The target is a DUF1797 family protein with the sequence: MANIDKLVSYAELKLGQIGLDYREHHGEAESHEIEPSSYEVSGTNIIVHYHSDQYTIDLNKAGLKDAVTESDTQEVVDRLNEFFDHA

The starting binder is a nanobody, numbered sequentially along its chain: QVQLQESGGGLVQAGDSLRLSCAASGRTSGIIAMGWFRQAPGKEREFVAASHGDTLYADSVKGRFTISRNNAKNTVYLQMNSLKPEDTAVYYCVAIYRRFDYVGGRLIVYSYWGQGTQVTVSS

Predicted complex (target, then binder):
């Protein structure tokens, strides 16, 4: 089982990159927020739905020694959405 | 508002070392993670290393690069050893800030980026 906390950290860093890439495409240099519409699990990838675009976060690129599984990927997505469950 | 300023880039030979620095200024108390991405010409920006309590490294830099962070100075460093031509890129510092949006019930990620520092490794 991969270290879920590290995978969540990686996913948040990649969300930051997605936000930058989107802003560069749309010329919005001063926006710092990313608020995806939804996340979808596809194997060990997270599909990020942001506006009308799709972006892929490949959790295997986080550099962990343990193999990432689809279950780990779902847990990362659950953690990204977890604030609703704690309300 | 957070501003990030990278320094330490340059032109070096394969096998050399460089140390990058990134200083954060402004409202820095909410930063949860700092790290580095890089972008080579014609390629997508890629993850290099991050510090979020613990450390993360891309496979391509493990054992060669070391990230460290001085929280008192809100500064992150990237020690790059055994540099290769494929490490040639603009290196961007990133800081991650997080806010829970109670209206939407979602985590909102904020990212702040430096302007980048060029690292060129000749063979």
């Amino acid at each position: 089982m991969a270290n879920i906390d590290k995978l969540v950290s990686y996913a948040e860093l990649k969300l930051g990159q997605i936000g930058l890439d989107y802003r560069e495409h749309h010329g919005e240099a001063e926006s710092h927020e990313i608020e995806p519409s939804s996340y979808e699990v596809s194997g060990t990838n997270i599909i990020v739905h942001y506006h009308s675009d799709q972006y892929t976060i490949d959790l295997n690129k986080a550099g962990l020694k343990d193999a990432v599984t689809e279950s780990d990927t779902q847990e990362v997505v659950d953690r990204l959405n977890e604030f609703f469950d704690h309300a | 508002q957070v501003q990030l300023q990278e320094s330490g880039g340059g032109l070096v030979q394969a096998g050399d070392s460089l140390r990058l620095s990134c200083a954060a200024s402004g409202r820095t108390s909410g930063i949860i993670a700092m790290g580095w991405f890089r972008q080579a010409p014609g390629k997508e920006r890629e993850f290099v290393a991050a510090s979020h309590g613990d450390t993360l490294y891309a496979d391509s830099v493990k054992g060669r690069f070391t990230i460290s962070r001085n929280n008192a100075k809100n500064t992150v460093y990237l020690q790059m050893n055994s540099l290769k031509p494929e490490d040639t890129a603009v290196y961007y510092c990133v800081a991650i800030y997080r806010r829970f949006d109670y209206v939407g019930g979602r985590l909102i990620v904020y990212s702040y980026w430096g302007q980048g520092t060029q690292v060129t490794v000749s063979s």

All structures and outcomes described here are computed predictions, plausible but not verified by measurement.

The first variant combines A50D in CDR2 with V94M in CDR3. Binder A50 rests against target L13, which V94 only grazes. The mutations are predicted to leave the nanobody a far weaker binder than the starting design, which remains the baseline. The model cannot place the variant reliably. Burying a carboxylate against leucine is a plausible cause, although the larger methionine may contribute.

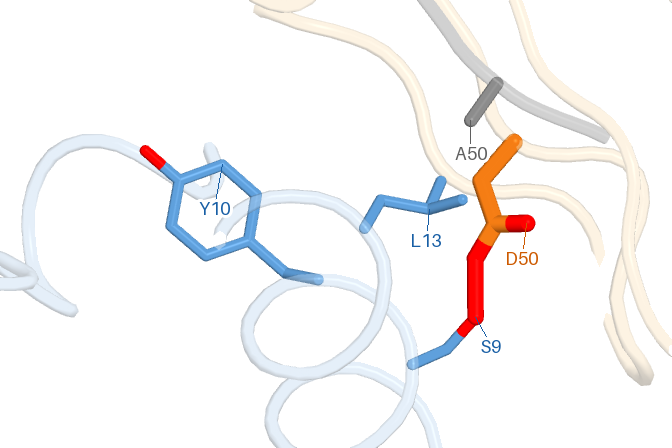
A50D is shown with the old side chain in gray, the new one in orange, and target S9, Y10 and L13 in blue. In every panel, a dashed line is a polar contact in that particular model; the text follows the consensus of the predictions, so the two can differ.

G104D and R106Y both alter CDR3, where G104 has no persistent contact and R106 hydrogen-bonds to the backbone of target P36. This variant's predicted binding greatly underperforms the baseline. D104 still makes no lasting contact, Y106 lies against target H86, and binder F100 leaves target F83. Losing the arginine or the flexible glycine may rearrange the loop.

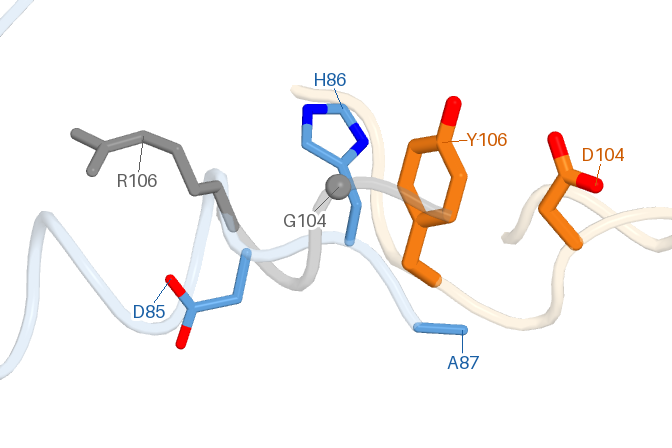
R106Y and G104D are shown near target D85, H86 and A87, with the old binder overlaid on the new pose.

G105D and Y110F change a CDR3 glycine with no stable partner and a tyrosine lying against target H32 and E33. Predicted binding resembles that of the baseline, and neither mutation is kept. F110 retains both contacts, suggesting that the hydroxyl is dispensable. D105 reaches target H86, perhaps offsetting the loss of contact between binder F100 and target F83.

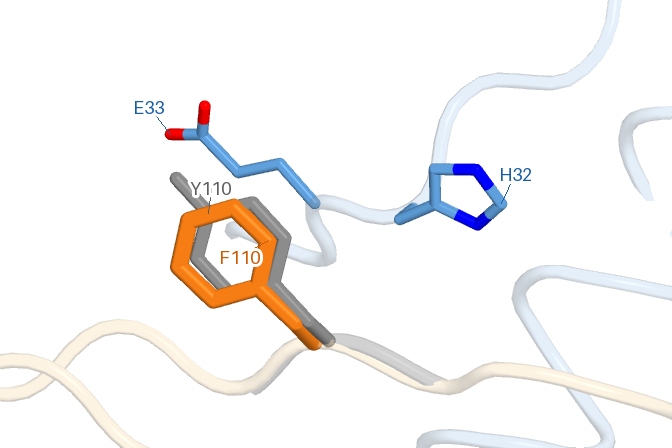
Y110F is shown beside target H32 and E33.

R106Y is next paired with Y110N, replacing the arginine bonded to target P36 and the ring against target H32 and E33. The pair is predicted to make the nanobody a weaker binder. Y106 hydrogen-bonds to target E35, while N110 touches only H32. Both R106Y variants fare poorly, so this acidic stretch may prefer a positive side chain, though neither isolates the mutation.

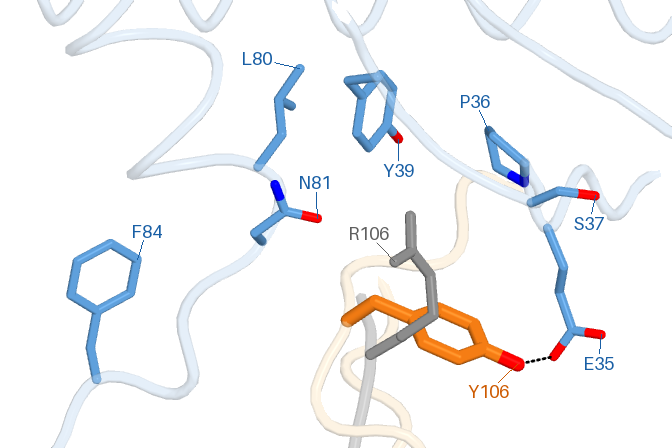
R106Y is shown with nearby target residues, including E35, P36 and F84.

L56K replaces a CDR2 leucine nestled against target K6, S9 and Y10, and L107M replaces a CDR3 leucine that skims target E12 and L80. The variant's modelled binding falls far below the baseline, and no reliable complex emerges. Repulsion between the new lysine and target K6 is one possible reason.

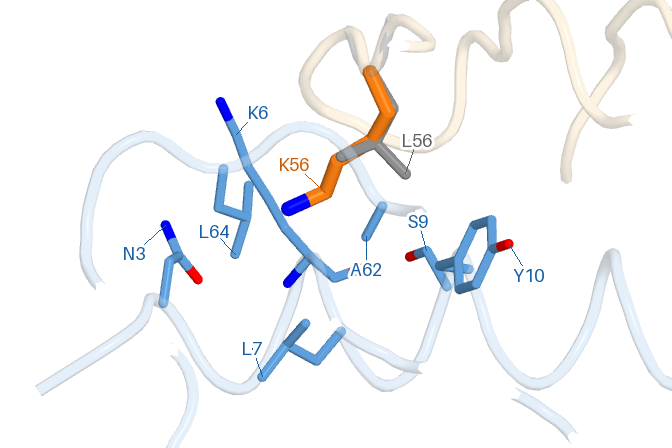
L56K is shown near target K6, S9 and Y10, with the variant overlaid on the earlier design's pose.

I96V and Y110S shorten two CDR3 side chains, the first touching target L13 and the second H32 and E33. Binding by this variant is expected to match the baseline, which is retained. Both smaller residues keep those partners, although binder L56 loses target S9. Valine apparently preserves enough nonpolar surface, and position 110 seems not to need a ring.

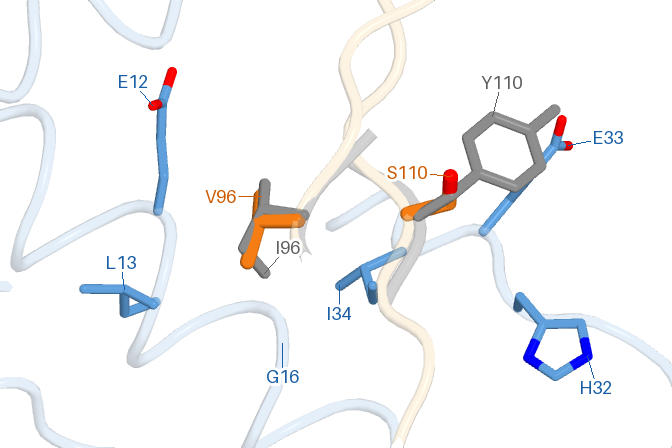
Y110S and I96V are shown with target residues including L13, H32 and E33.

L56A trims the leucine against target K6, S9 and Y10, while S111Y enlarges a CDR3 serine hydrogen-bonded to the backbone of target G16 and H32. Together they are predicted to leave a much weaker binder, with no dependable bound arrangement. The serine sits close against the target helix at G16, where tyrosine probably lacks room, but the effect of L56A cannot be separated.

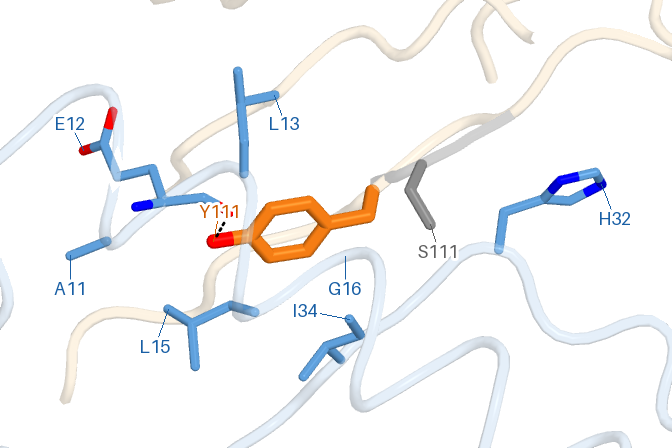
S111Y is shown near target L15, G16, H32 and I34.

I96K and L107V replace the isoleucine on target L13 and the leucine lightly touching target E12 and L80. This variant's computed binding greatly underperforms the baseline, and its placement is uncertain. Since valine is tolerated at position 96, the likelier problem is a charge introduced beside the hydrophobic L13.

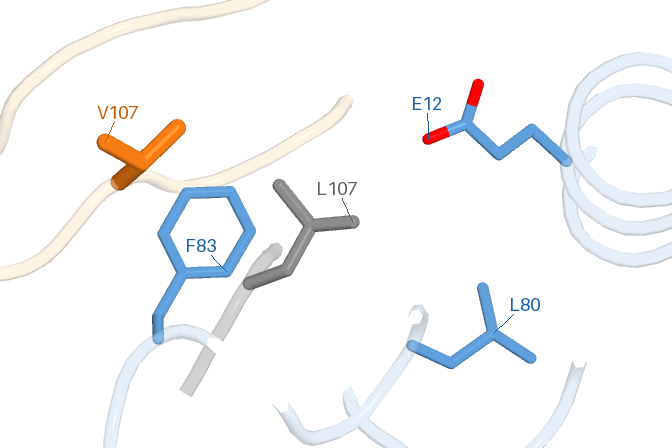
L107V is shown near target E12, L80 and F83, with the variant superposed on the earlier design's pose.

I108P changes a CDR3 residue lying along target E33 and E35, and S111N changes the serine at target G16 and H32. Predicted binding trails far behind that of the baseline. P108 loses E35, while N111 keeps its bonds to H32 but bonds to the backbone of target E12 instead of G16. Binder A50, L56 and F100 also lose contacts. Proline may distort the strand, or asparagine may crowd the target helix.

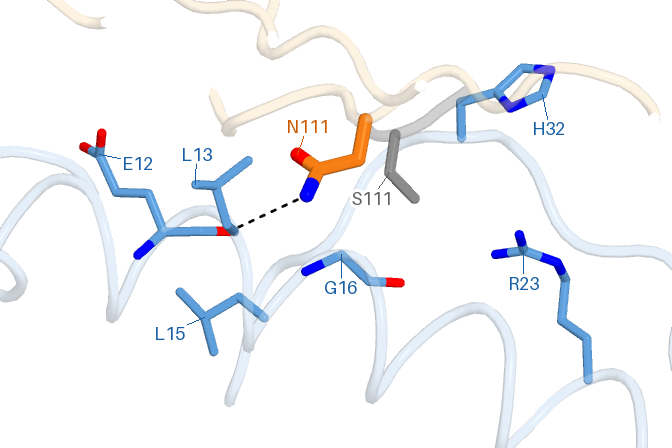
S111N is shown near target E12, G16 and H32.

I32R in CDR1 accompanies R98K in CDR3. Binder I32 scarcely reaches target E12, whereas R98 forms a salt bridge with it. The mutations are predicted to make the nanobody a stronger binder, and both enter the baseline. R32 takes over the salt bridge and leans on target F83, while K98 touches F83 and bonds to its backbone. Binder F100 loses F83, but V109 gains target F83 and F84, and R106 pairs with target E33. The benefit may come from long basic side chains supplying both polar bonds and nonpolar packing.

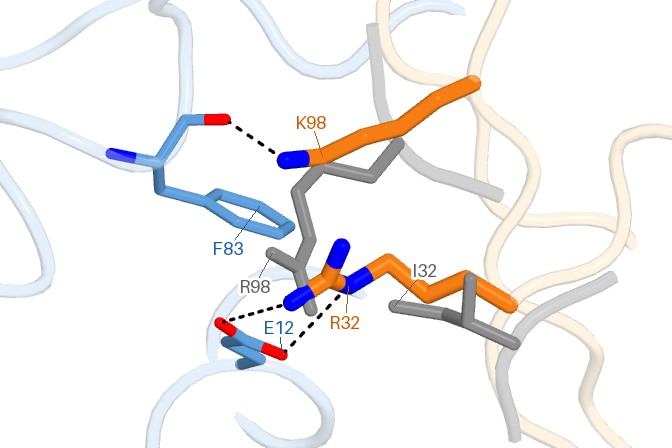
R98K and I32R are shown with target E12 and F83.

A50F enlarges the alanine on target L13, and Y112N removes a CDR3 ring that touches target H32. The variant's predicted binding falls far short of the new baseline, with no well-defined complex. Together with the A50D variant, this suggests that position 50 has little room, although each includes a second mutation.

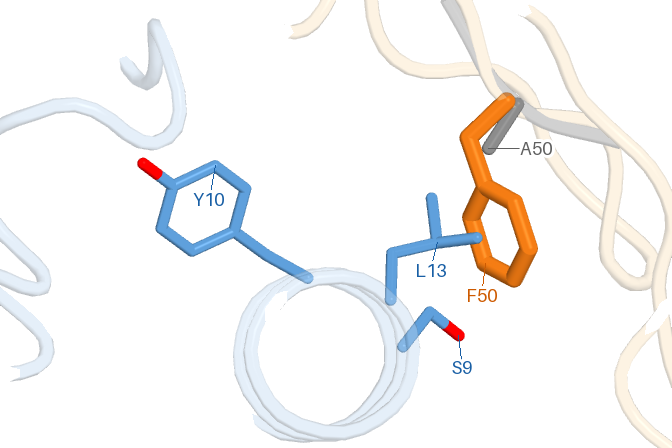
A50F is shown beside target S9, Y10 and L13.

A33N alone changes a CDR1 alanine that has no consistent contact with the target. Predicted binding surpasses that of the baseline, and the mutation is carried forward. N33 hydrogen-bonds to target S9, through both its backbone and side chain, and to E12, while resting on L13. Binder I96 also gains contact with E12. The amide appears just long enough to satisfy polar groups bordering the hydrophobic patch.

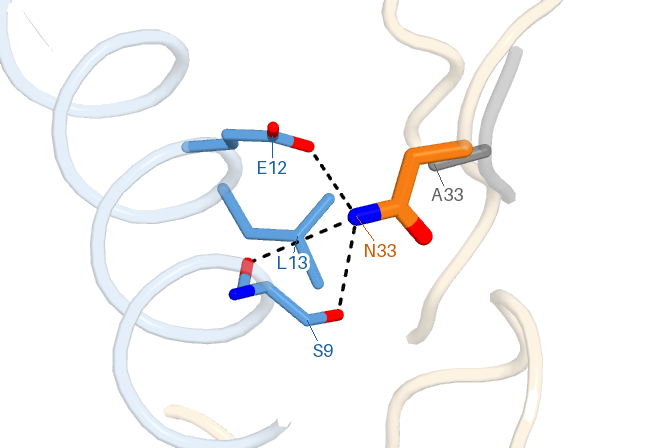
A33N is shown with target S9, E12 and L13.

D54E lengthens a CDR2 residue touching target K6. V109I enlarges a CDR3 residue that pairs with the backbone of target I34 and sits among I34, F83 and F84. These mutations are predicted to leave a weaker binder. E54 forms a salt bridge with K6, and I109 keeps the backbone bond but loses the packing. Binder K98 also loses its bond to F83. Isoleucine may be too large for this hydrophobic recess.

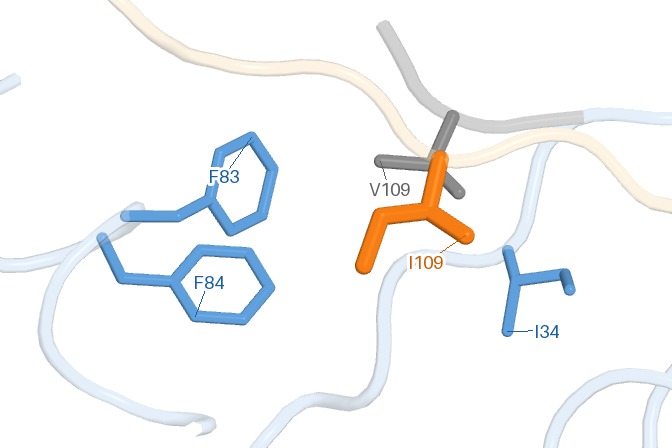
V109I is shown with target I34, F83 and F84.

R32K replaces the arginine engaging target E12 and F83, and L56D replaces the leucine now touching target K6, Y10, A62 and L64. The variant's modelled binding parallels the baseline, which stays unchanged. K32 keeps only F83, D56 keeps only K6, and binder S111 and Y112 lose interactions with target H32. These losses do not explain the neutral result, although attraction between aspartate and K6 might compensate.

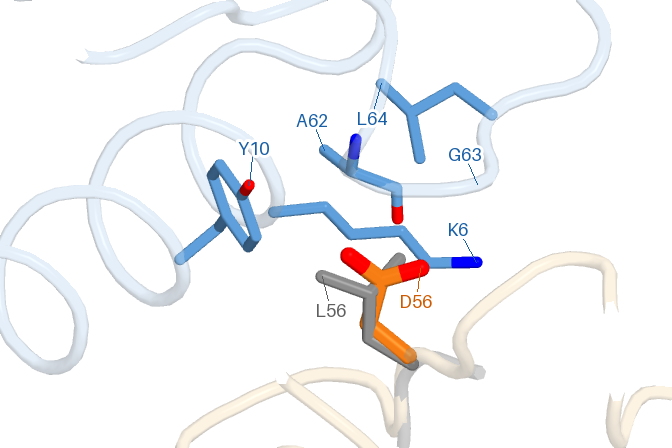
L56D is shown near target K6, Y10, A62 and L64.

K98R changes the lysine bonded to the backbone of target F83 and H86, while V109S changes the valine among target I34, F83 and F84. Predicted binding resembles that of the baseline, and neither is adopted. R98 trades those bonds for a salt bridge with target E12 and still touches F83. S109 loses F83 but retains I34, F84 and the backbone pairing. Position 109 thus seems to accept shrinking more readily than growth.

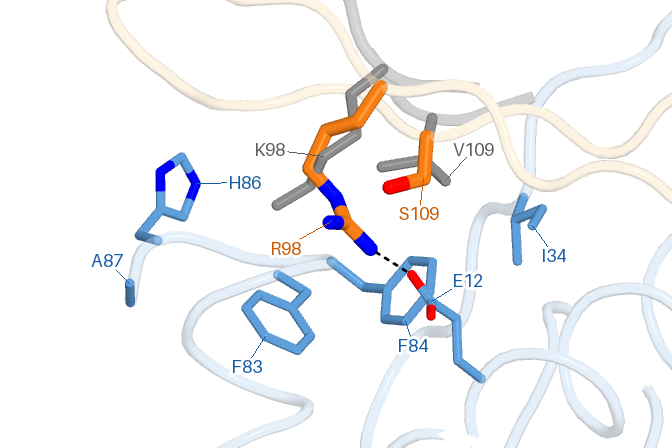
V109S and K98R are shown near target E12, I34, F83 and F84.

D54G removes the side chain resting on target K6, and Y110T replaces the ring against target H32 and E33. The pair is predicted to yield a stronger binder and joins the baseline. G54 only brushes K6, but neighboring H52 and T55 gain backbone hydrogen bonds to target S9 and K6, respectively. T110 keeps both partners. Binder I96 gains target I34 as S111 loses it, and Y112 leaves H32. Glycine may let CDR2 settle against the helix, though threonine could share the credit.

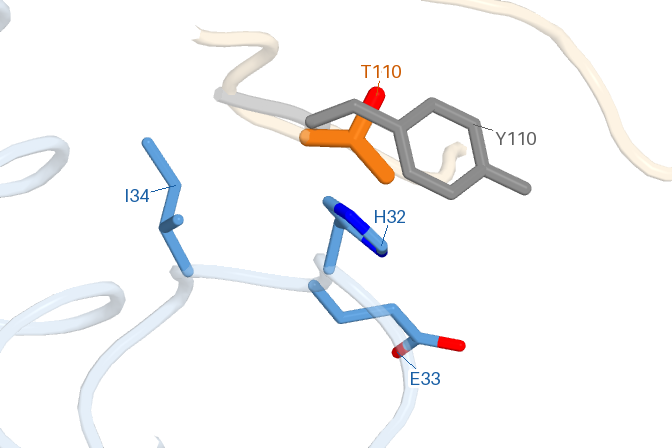
Y110T is shown beside target H32, E33 and I34.

G53Q in CDR2 and S111Q in CDR3 enlarge residues that now make only glancing contact, the first with target D5 and K6 and the second with G16, H32 and I34. This variant's predicted binding greatly underperforms the baseline. Q53 touches D5, and Q111 meets G16 and I34 and bonds to H32. However, binder framework residue R45 loses target L20 and its salt bridges with D21 and E24. The added bulk may lever the framework away from the helix.

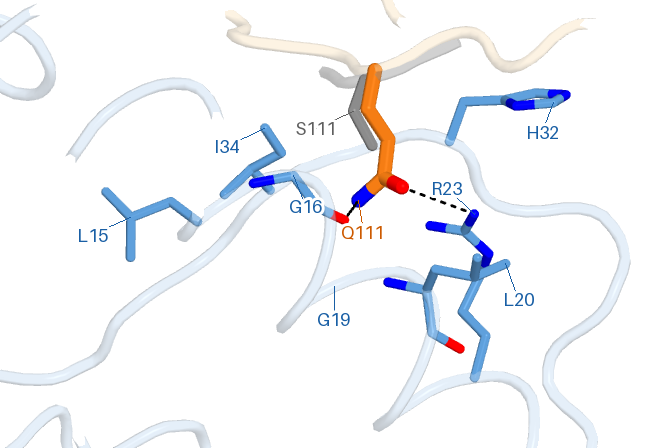
S111Q is shown near target G16, L20, H32 and I34.

The best design carries I32R, A33N, D54G, R98K and Y110T, and is predicted to bind far better than the start, with a confidently modelled interface: QVQLQESGGGLVQAGDSLRLSCAASGRTSGIRNMGWFRQAPGKEREFVAASHGGTLYADSVKGRFTISRNNAKNTVYLQMNSLKPEDTAVYYCVAIYKRFDYVGGRLIVTSYWGQGTQVTVSS

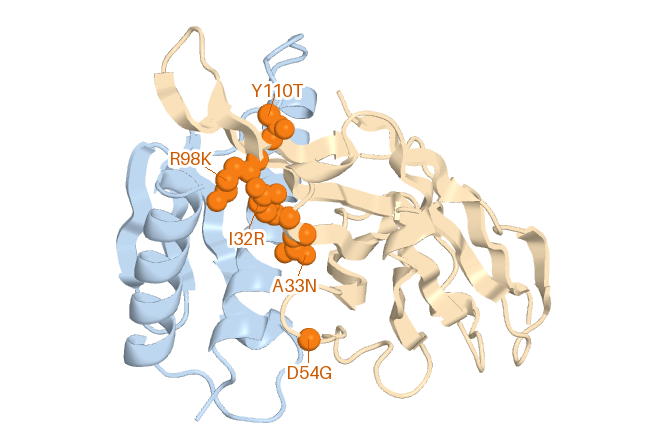
The final complex is shown with the target in pale blue, the binder in pale orange and the mutated side chains as orange spheres.

The predictions favor a binder that covers the target helix around Y10, L13 and L20 with nonpolar side chains, supplied by I96 and framework F37, F47 and W113. Polar partners border this patch: binder N33 bonds to target S9 and E12, and R45 pairs with target D21 and E24. The framework roles rest on modelled contacts alone, and only A33N is tested in isolation.

Around target F83, the predictions favor long basic residues at binder positions 32 and 98, and a side chain no larger than valine at 109, whose backbone pairs with target I34. Arginine at 106 appears to suit the acidic target loop. Position 110 needs no ring, and threonine there is favored together with glycine at 54. Positions 50 and 111 seem best kept small. Judging from paired mutations, the changes to avoid are charge against target L13, lysine at 56 beside target K6, proline at 108, and added bulk where the binder lies close to the helix.